Side-chain swaps in an antibody Fv modelled against ThiS

Target, the thiamine biosynthesis protein ThiS from a Rhodospirillaceae bacterium: MSSEKTILLRINGKAGEYVACDLLALVAEYGLDPTRRGLACALNDEVVPHEAWRQTPVKHGDKVEIVRPLAGG

Starting Fv: VH: QVQLVQSGAEVKKPGSSVKVSCKASGGSLSVGDIIWVRQAPGQGLEWMGRINLLIGIKNYAQKFQGRVTITADKSTTTAYMELSSLRSEDTAVYYCARRRFDGGSRVIADWGQGTLVTVSS VL: DIQMTQSPSTLSASVGDRVTITCRASQSIYDDLAWYQQKPGKAPKLLIYKADELESGVPSRFSGSGSGTEFTLTISSLQPDDFATYYCQQYLLVTLTFGQGTKLEIK

The predicted pose of the binder on its target:
């Protein structure tokens, strides 16, 4: 019934509010398809392999880097 | 780019419900949020809620909590907004819209044509 | 929620005038501010995003400035096509909010 909880964190240096409990959901809420190849993520300066995204929690204040092929990476 | 096509205008009685559809087509960009905004005659824009088409996460504006239901059909890239217990003040044009990813910005750039819902009192 | 307050609510101006519309957020939204133009019977059209970035296809007489809580939209020399209603909108939060609008009318 009610809305999902939100968190404030930084993605690629930019602060924003997101509805996500893990990296996979965060990528989707950032507006990217998490099943697309070529995406890479780091959480707090540590690379997280794609297969671990669903099991990697995110929290308020985290720093996430997402590298996209179209953004020149 | 992405086209958003909405269902046609509706005339409803107070107390009933309306369900507006929004089909996304065209473009090659990944499908993200579908956002619903309404505008009563002579009034401003009012956000109602949104749904992420990939993972189904949704949020509603507090004003509409309990009366609005937003759903989606991923296979047809169509979102639906249903507003129940209609009153005359719900007479408005209902818009769907999509966010564009742009360097970390989640700005709304693509709008549907709008659907007029008239609730005669 | 973040409240967005525009001023003025209505503005009368002539072709060739320079006009400025302001938008104030109830708390900092950094630069996550968009401006839209809307003509009667039409969907809103994006003009400015990221407070000061001009959307492709929008004439260069439109500009935006500001950050934090105070923002402006400026039209440097009004043209007949510019008489419309303008809305600011924050997109920092999941809950999106719009200013109440500024109707720009021909004097």
């Amino acid at each position: 019934m009610s809305s999902e909880k939100t968190i404030l964190l930084r993605i690629n240096g930019k602060a924003g509010e997101y509805v996500a409990c893990d990296l996979l959901a965060l990528v989707a809420e950032y507006g990217l398809d998490p099943t697309r190849r070529g995406l890479a993520c780091a959480l707090n300066d540590e690379v997280v392999p794609h297969e671990a995204w669903r099991q990697t929690p995110v929290k308020h204040g985290d720093k996430v880097e997402i590298v996209r092929p179209l953004a020149g990476g | 780019q992405v086209q958003l096509v909405q269902s046609g205008a509706e005339v409803k009685k107070p107390g009933s419900s309306v369900k507006v559809s929004c089909k996304a087509s065209g473009g090659s960009l990944s499908v993200g949020d579908i956002i619903w905004v309404r505008q009563a005659p002579g009034q401003g824009l009012e956000w109602m809620g949104r749904i992420n088409l990939l993972i189904g996460i949704k949020n509603y504006a507090q004003k509409f909590q309990g009366r609005v239901t937003i759903t989606a059909d991923k296979s047809t890239t169509t979102a639906y907004m249903e507003l129940s217990s209609l009153r005359s003040e719900d007479t408005a044009v209902y818009y769907c819209a999509r966010r564009r990813f742009d360097g970390g910005s989640r700005v709304i750039a693509d709008w549907g044509q709008g659907t007029l819902v008239t609730v005669s009192s | 929620d973040i409240q967005m307050t525009q001023s003025p609510s209505t503005l009368s101006a002539s072709v060739g005038d320079r006009v400025t519309i302001t938008c104030r957020a109830s708390q900092s939204i950094y630069d996550d501010l968009a401006w839209y133009q809307q003509k009667p019977g039409k969907a809103p059209k994006l003009l400015i995003y990221k407070a000061d970035e001009l959307e492709s296809g929008v004439p260069s007489r439109f500009s935006g400035s500001g950050s934090g809580t105070e923002f402006t939209l400026t039209i440097s020399s009004l043209q007949p096509d510019d008489f419309a209603t303008y809305y600011c909108q924050q997109y920092l939060l999941v809950t999106l909010t719009f200013g109440q609008g500024t109707k720009l009318e021909i004097k």

The site spans a target strand around K14 to Y18, a helix bearing A25, A28, E29 and Y30, and the adjoining loops. In the starting complex, VH R50 forms a salt bridge with target E29, while VH L54 and I55 rest on the helix and the loop after it. VL V94 makes a backbone hydrogen bond to target E17, and VL D31 and D32 pair with target K14. Residues are numbered sequentially along each chain, not by an antibody scheme. All structures and binding effects described here, however plausible, are computed predictions rather than measurements.

The first mutant, VH S30→M with VH L54→V, is predicted to bind about as tightly as the starting Fv. VH S30 only grazes target D33, and methionine finds no lasting partner. In CDR-H2, valine keeps the leucine's contact with target P34 and trades target D33 for A28. Framework hydrogen bonds to target M1 and S3 disappear, which suggests they matter little. The starting Fv remains the parent sequence, the best design so far and the basis of the next mutant.

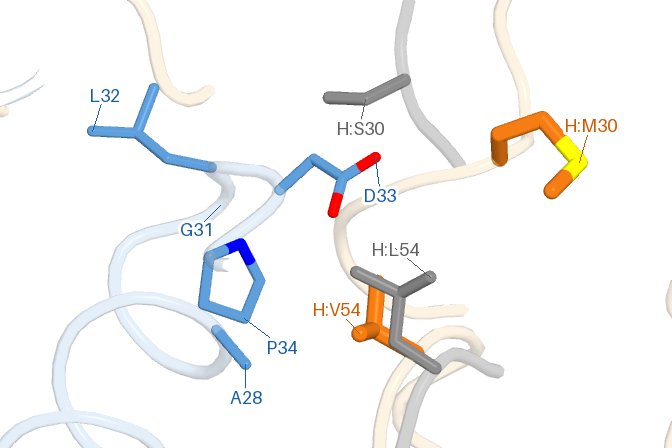
VH L54→V and S30→M, with old side chains in gray, new ones in orange and target A28, D33 and P34 among the residues in blue. Only one of the repeated predictions is pictured each time, with dashes for its possible hydrogen bonds; the text counts only contacts that most of the models share.

VH I55→V with VH R106→H is predicted to weaken binding. Valine still covers target A28 but no longer reaches A25. In CDR-H3, histidine lies against target G31, giving up the arginine's contact with target Y18 and its hydrogen bond to the E17 backbone. The salt bridge from VL D31 to target K14 also goes. Shorter reach at either position could account for the loss.

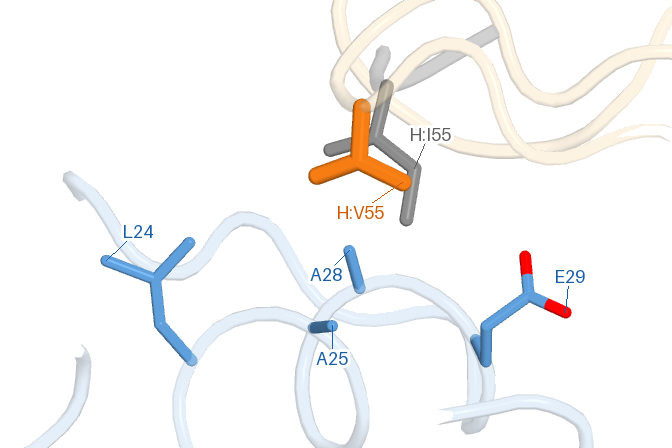
VH I55→V beside target A25, A28 and E29.

The mutant carrying VH F101→N and VL D32→N is a better predicted binder. VH residue 101 moves from target Y30 to G31, while VL residue 32 exchanges its salt bridge with target K14 for a faint contact with A15. VL L92 also settles against target A15, and the framework bonds to target M1 and S3 are lost. These contacts do not readily explain the gain. Both swaps enter the parent sequence.

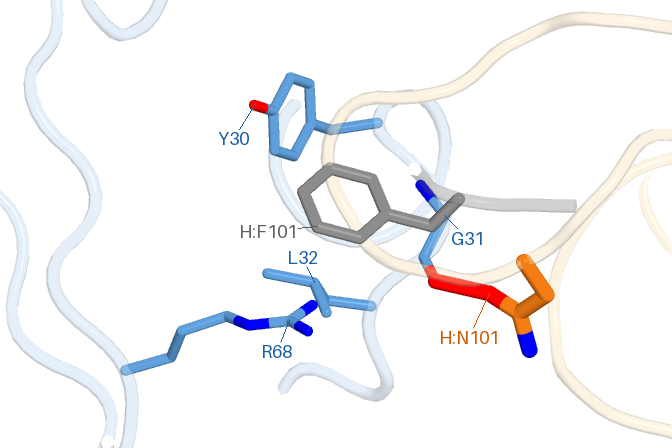
VH F101→N near target Y30, G31, L32 and R68.

Combining VH V31→T with VH R50→N is predicted to destabilize the complex. In CDR-H1, threonine retains the valine's contacts with target L32 and D33 but loses G31. The short, neutral asparagine cannot replace the arginine's salt bridge to target E29, and VH N52 and I55 also let go of that glutamate. Its reduced support is a plausible cause, although the swaps are not tested separately.

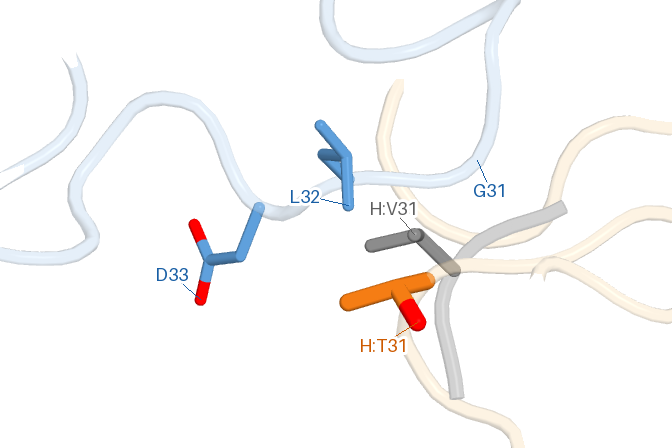
VH V31→T beside target G31, L32 and D33.

With VH V31→Y and VL V94→E, the Fv is predicted to bind far more weakly. In the parent sequence, VH V31 sits against the target loop from G31 to D33, and VL V94 in CDR-L3 lies along target E17, Y18 and V19. The mutant cannot be placed reliably on the target, so its contacts are unknown. Crowding by the tyrosine and repulsion between the new glutamate and target E17 are both possible.

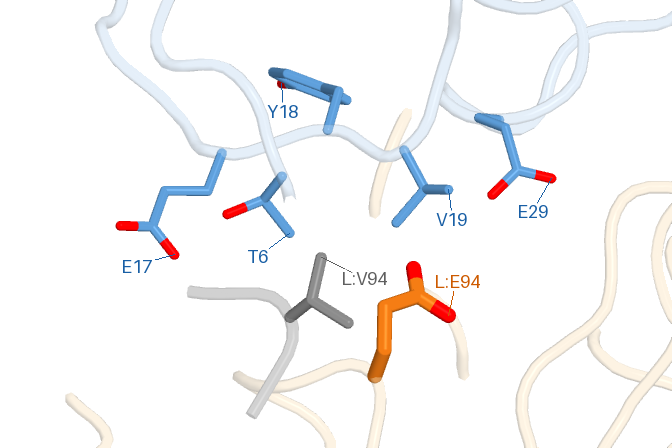
VL V94→E with target T6, E17, Y18 and V19.

VH N101→L with VL Y30→L gives a poorer predicted binder. The asparagine rests on target G31 and the CDR-L1 tyrosine on target A15, whereas each leucine only brushes the corresponding residue. VH G103 also loses its backbone hydrogen bond to target Y30. New bonds from VH R99 to the backbone of target E29 and Y30 apparently fail to offset the looser fit.

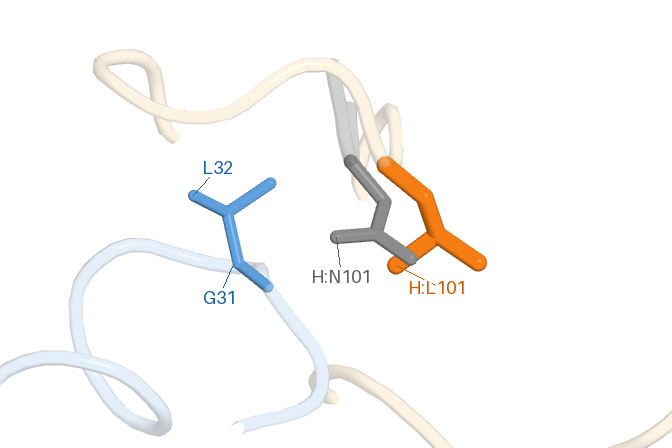
VH N101→L next to target G31 and L32.

The swaps VH V31→I and VL V94→Y are predicted to weaken binding greatly. Isoleucine loses the valine's hold on target G31, L32 and D33. Tyrosine preserves the backbone bond to target E17 and the packing against E17 and V19, but touches T6 in place of Y18. The large ring may fit poorly along the strand, though the contacts alone do not explain so large a drop.

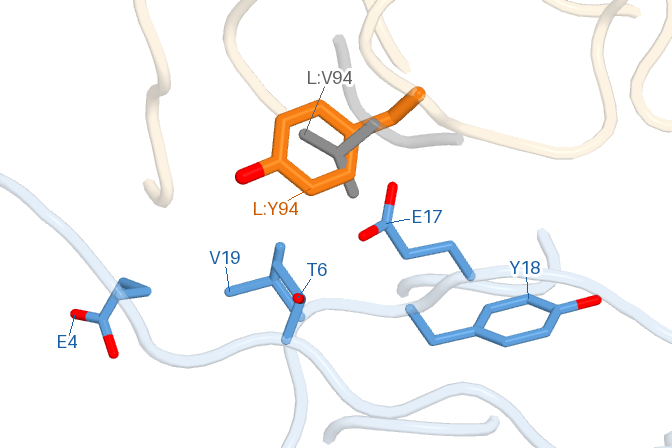
VL V94→Y among target T6, E17, Y18 and V19.

Pairing VH V31→I with VL D31→I is predicted to destabilize the complex. The VH isoleucine again fails to engage the target loop that valine contacts. In CDR-L1, replacing aspartate removes a salt bridge to target K14 and supplies no steady contact in return. A hydrocarbon side chain cannot balance the lysine's charge, but either loss may contribute.

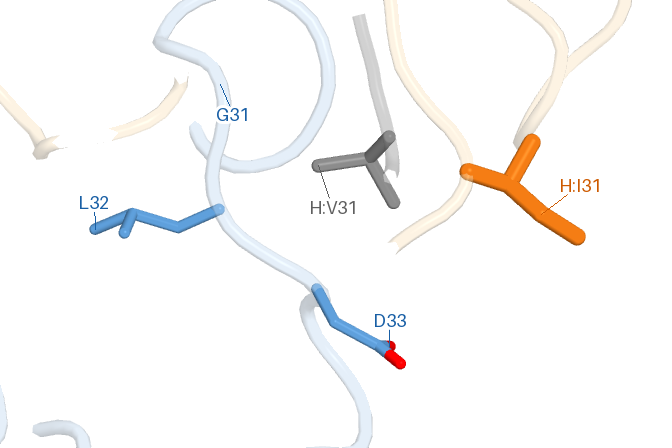
VH V31→I at target G31, L32 and D33.

VH N101→K with VH G103→D, both in CDR-H3, leaves predicted binding about the same. Lysine gives up the contact with target G31, and aspartate replaces the glycine's backbone bond to target Y30 with a marginal approach to target R68. Between them, VH D102 gains a salt bridge with target R36, which may compensate. Neither swap is carried forward.

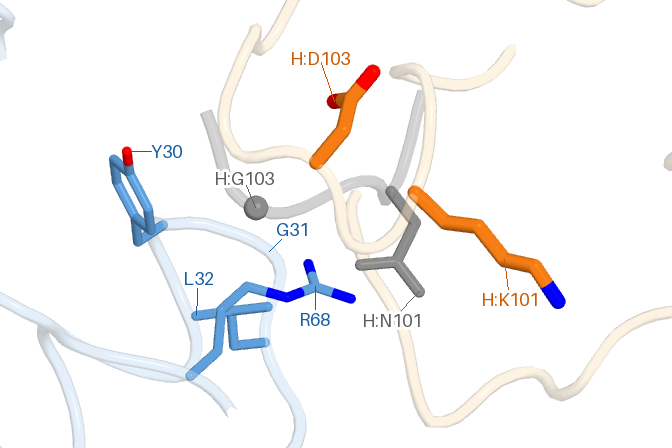
VH N101→K and G103→D near target Y30, G31 and R68.

The mutant with VH R50→Y and VL Y30→H is a far poorer predicted binder. The new tyrosine touches target V19 and hydrogen-bonds to target E29, but cannot reproduce the arginine's salt bridge. VH N52 and I55 again lose their contacts with that glutamate, and the VL histidine does not maintain the contact with target A15. A neutral hydrogen bond may be an inadequate substitute for the charge pair, though the VL swap could share the cost.

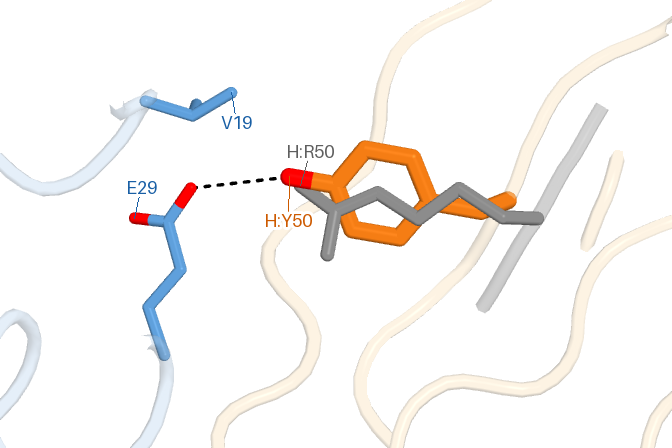
VH R50→Y beside target V19 and E29.

The adjacent CDR-H2 swaps VH K58→T and VH N59→S are predicted to strengthen binding. The lysine has no steady partner, and threonine comes just within reach of target E4. Serine forms a hydrogen bond to target E4, where asparagine only skims E4 and V19. A small hydroxyl group seems well suited to this glutamate, but the gain belongs to the pair, and both swaps join the parent sequence.

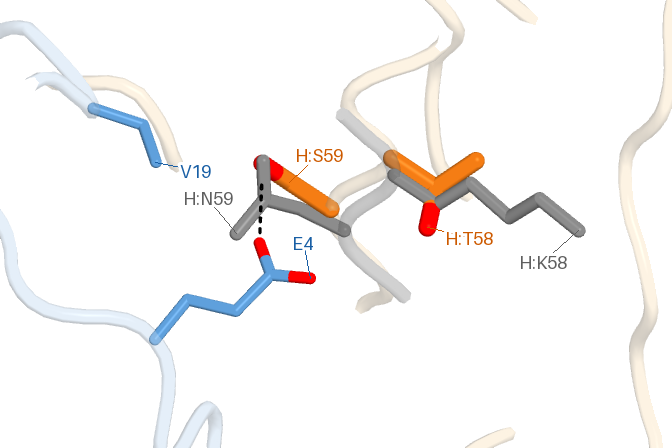
VH K58→T and N59→S with target E4 and V19.

VH R50→M together with VL L92→K is predicted to destabilize the complex severely. In the parent sequence, the arginine pairs with target E29, while the leucine covers target A15 and bonds backbone to backbone with E17. No dependable bound arrangement emerges for the mutant. On chemical grounds, methionine cannot form the salt bridge, and lysine brings a charge to a nonpolar contact.

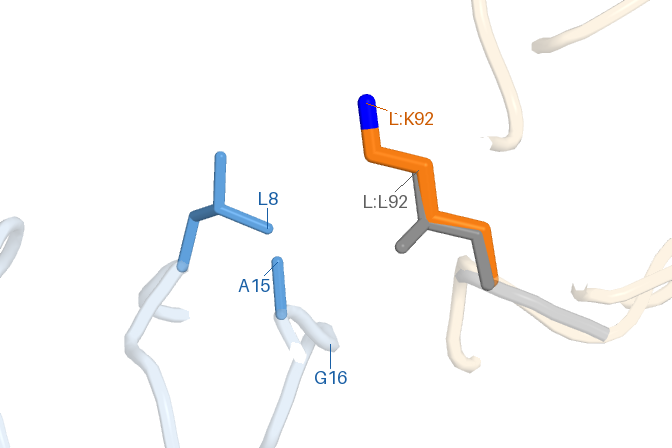
VL L92→K near target L8, A15 and G16.

An Fv bearing VH S59→H and VH G103→L is predicted to bind more weakly. Histidine replaces the serine's hydrogen bond to target E4 with glancing contacts at E4, T6 and V19. Leucine only grazes target Y30, as glycine does in the current parent sequence, and VH I57 loses contact with target E29. The added bulk appears to return nothing for the lost bond.

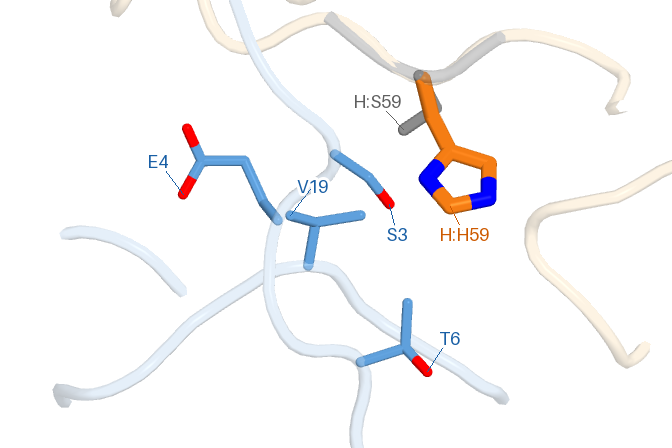
VH S59→H beside target E4, T6 and V19.

VH N52→V with VL K50→D is predicted to stabilize the complex. Valine lies against target E29, replacing the asparagine's hydrogen bonds to that residue and to the A28 backbone. In CDR-L2, a lysine close to the like-charged target K14 becomes an aspartate that forms a salt bridge with it, turning a likely repulsion into attraction. VL N32 also gains a bond to the target A15 backbone, and VH D33 no longer sits close to the acidic target E29. The parent sequence takes up both swaps.

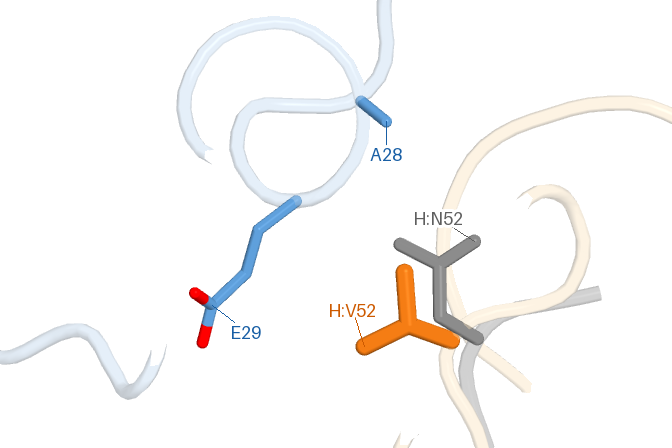
VH N52→V next to target A28 and E29.

VH V31→I with the reversion VH V52→N is predicted to bind about as tightly as the parent sequence, which is retained. This time isoleucine stays against target G31 and D33, losing only L32. Asparagine recovers its hydrogen bonds to target A28 and E29, but VH D33 is once more near that glutamate. The restored bonds and the renewed repulsion may roughly cancel.

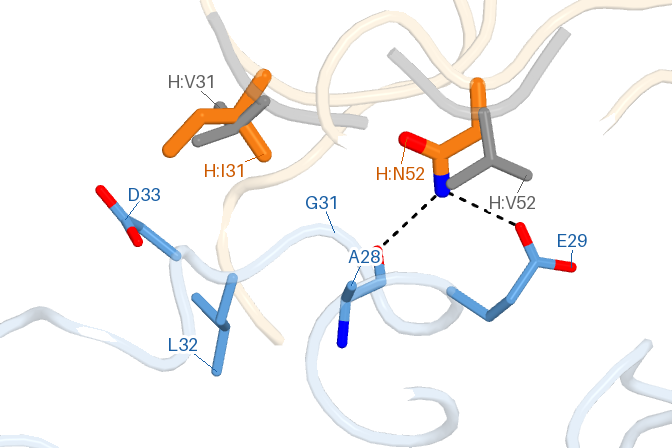
VH V31→I and V52→N with target A28, E29, G31, L32 and D33.

The mutant combining VH V52→N and VL L93→R is a comparable predicted binder. Asparagine again exchanges the valine's packing for hydrogen bonds to target A28 and E29. In CDR-L3, arginine keeps the leucine's contact with target E17 and adds a salt bridge to it. The cost of stripping water from the charged groups may absorb that benefit. The parent sequence stays as it is.

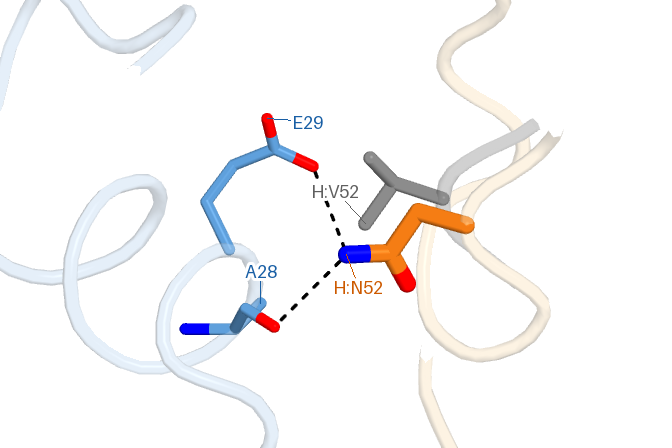
VH V52→N beside target A28 and E29.

VL N32→S with VL L93→R is predicted neither to strengthen nor to weaken binding appreciably. Arginine again adds a salt bridge to target E17, while the shorter serine loses the asparagine's bond to the target A15 backbone and is left with a slight contact. The effects may offset each other, or both may be small. Neither swap is kept.

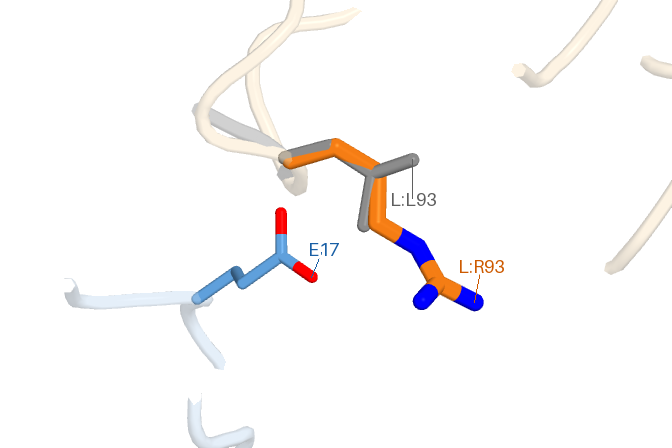
VL L93→R with target E17.

VH V52→Q with VH S59→W is predicted to weaken binding. Glutamine keeps the valine's contact with target E29 and adds a bond to the A28 backbone. Tryptophan spreads over target E4, T6 and V19 but lacks the serine's hydrogen bond to E4, and VH I55 comes away from target A25. As with histidine at VH position 59, a ring may be a poor exchange for a small, well-placed donor.

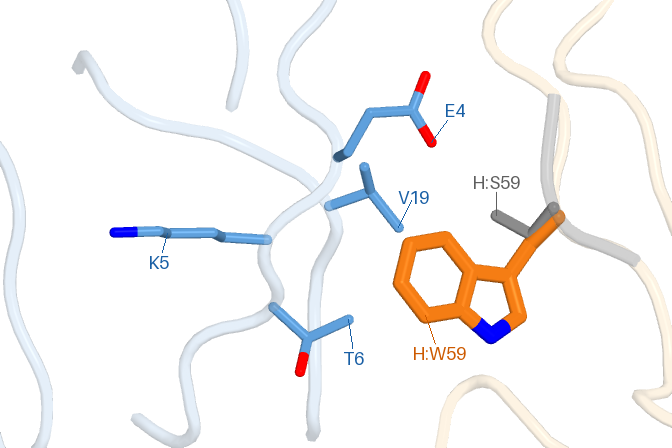
VH S59→W among target E4, K5, T6 and V19.

The best design overall carries VH N52→V, K58→T, N59→S and F101→N, with VL D32→N and K50→D. It is a far better predicted binder than the starting Fv, and its interface is modelled with confidence.

Final Fv: VH: QVQLVQSGAEVKKPGSSVKVSCKASGGSLSVGDIIWVRQAPGQGLEWMGRIVLLIGITSYAQKFQGRVTITADKSTTTAYMELSSLRSEDTAVYYCARRRNDGGSRVIADWGQGTLVTVSS VL: DIQMTQSPSTLSASVGDRVTITCRASQSIYDNLAWYQQKPGKAPKLLIYDADELESGVPSRFSGSGSGTEFTLTISSLQPDDFATYYCQQYLLVTLTFGQGTKLEIK

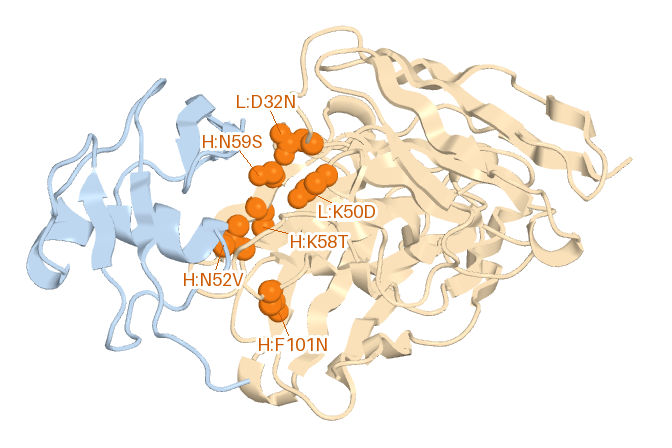
The whole final complex, with the target in pale blue, the Fv in pale orange and the side chains that differ from the start as orange spheres.

The predictions favor a binder that matches the target's charges, with arginine at VH 50 facing target E29 and aspartates at VL 31 and 50 facing target K14. They also favor small polar side chains where a hydrogen bond is within reach, namely serine at VH 59 for target E4 and asparagine at VL 32 for the target A15 backbone. Aliphatic side chains at VH 31, 54 and 55 cover the target helix and the following loop, VH R106 lies on target Y18, and VL Y30 covers target A15. VL L92 and V94 combine nonpolar packing along the strand with backbone bonds to target E17. There appears to be latitude for valine or asparagine at VH 52, and for leucine or arginine at VL 93.

Because every mutant carries two swaps, these positional preferences are inferences. The largest predicted losses accompany replacement of VH R50 or a charged or aromatic residue at VL 94. The predictions also disfavor designs with rings at VH 59, shorter side chains at VH 55 and 106, leucines at VH 101 and VL 30, or a nonpolar residue at VL 31. Overall, they favor complementary charge and a close fit over added bulk.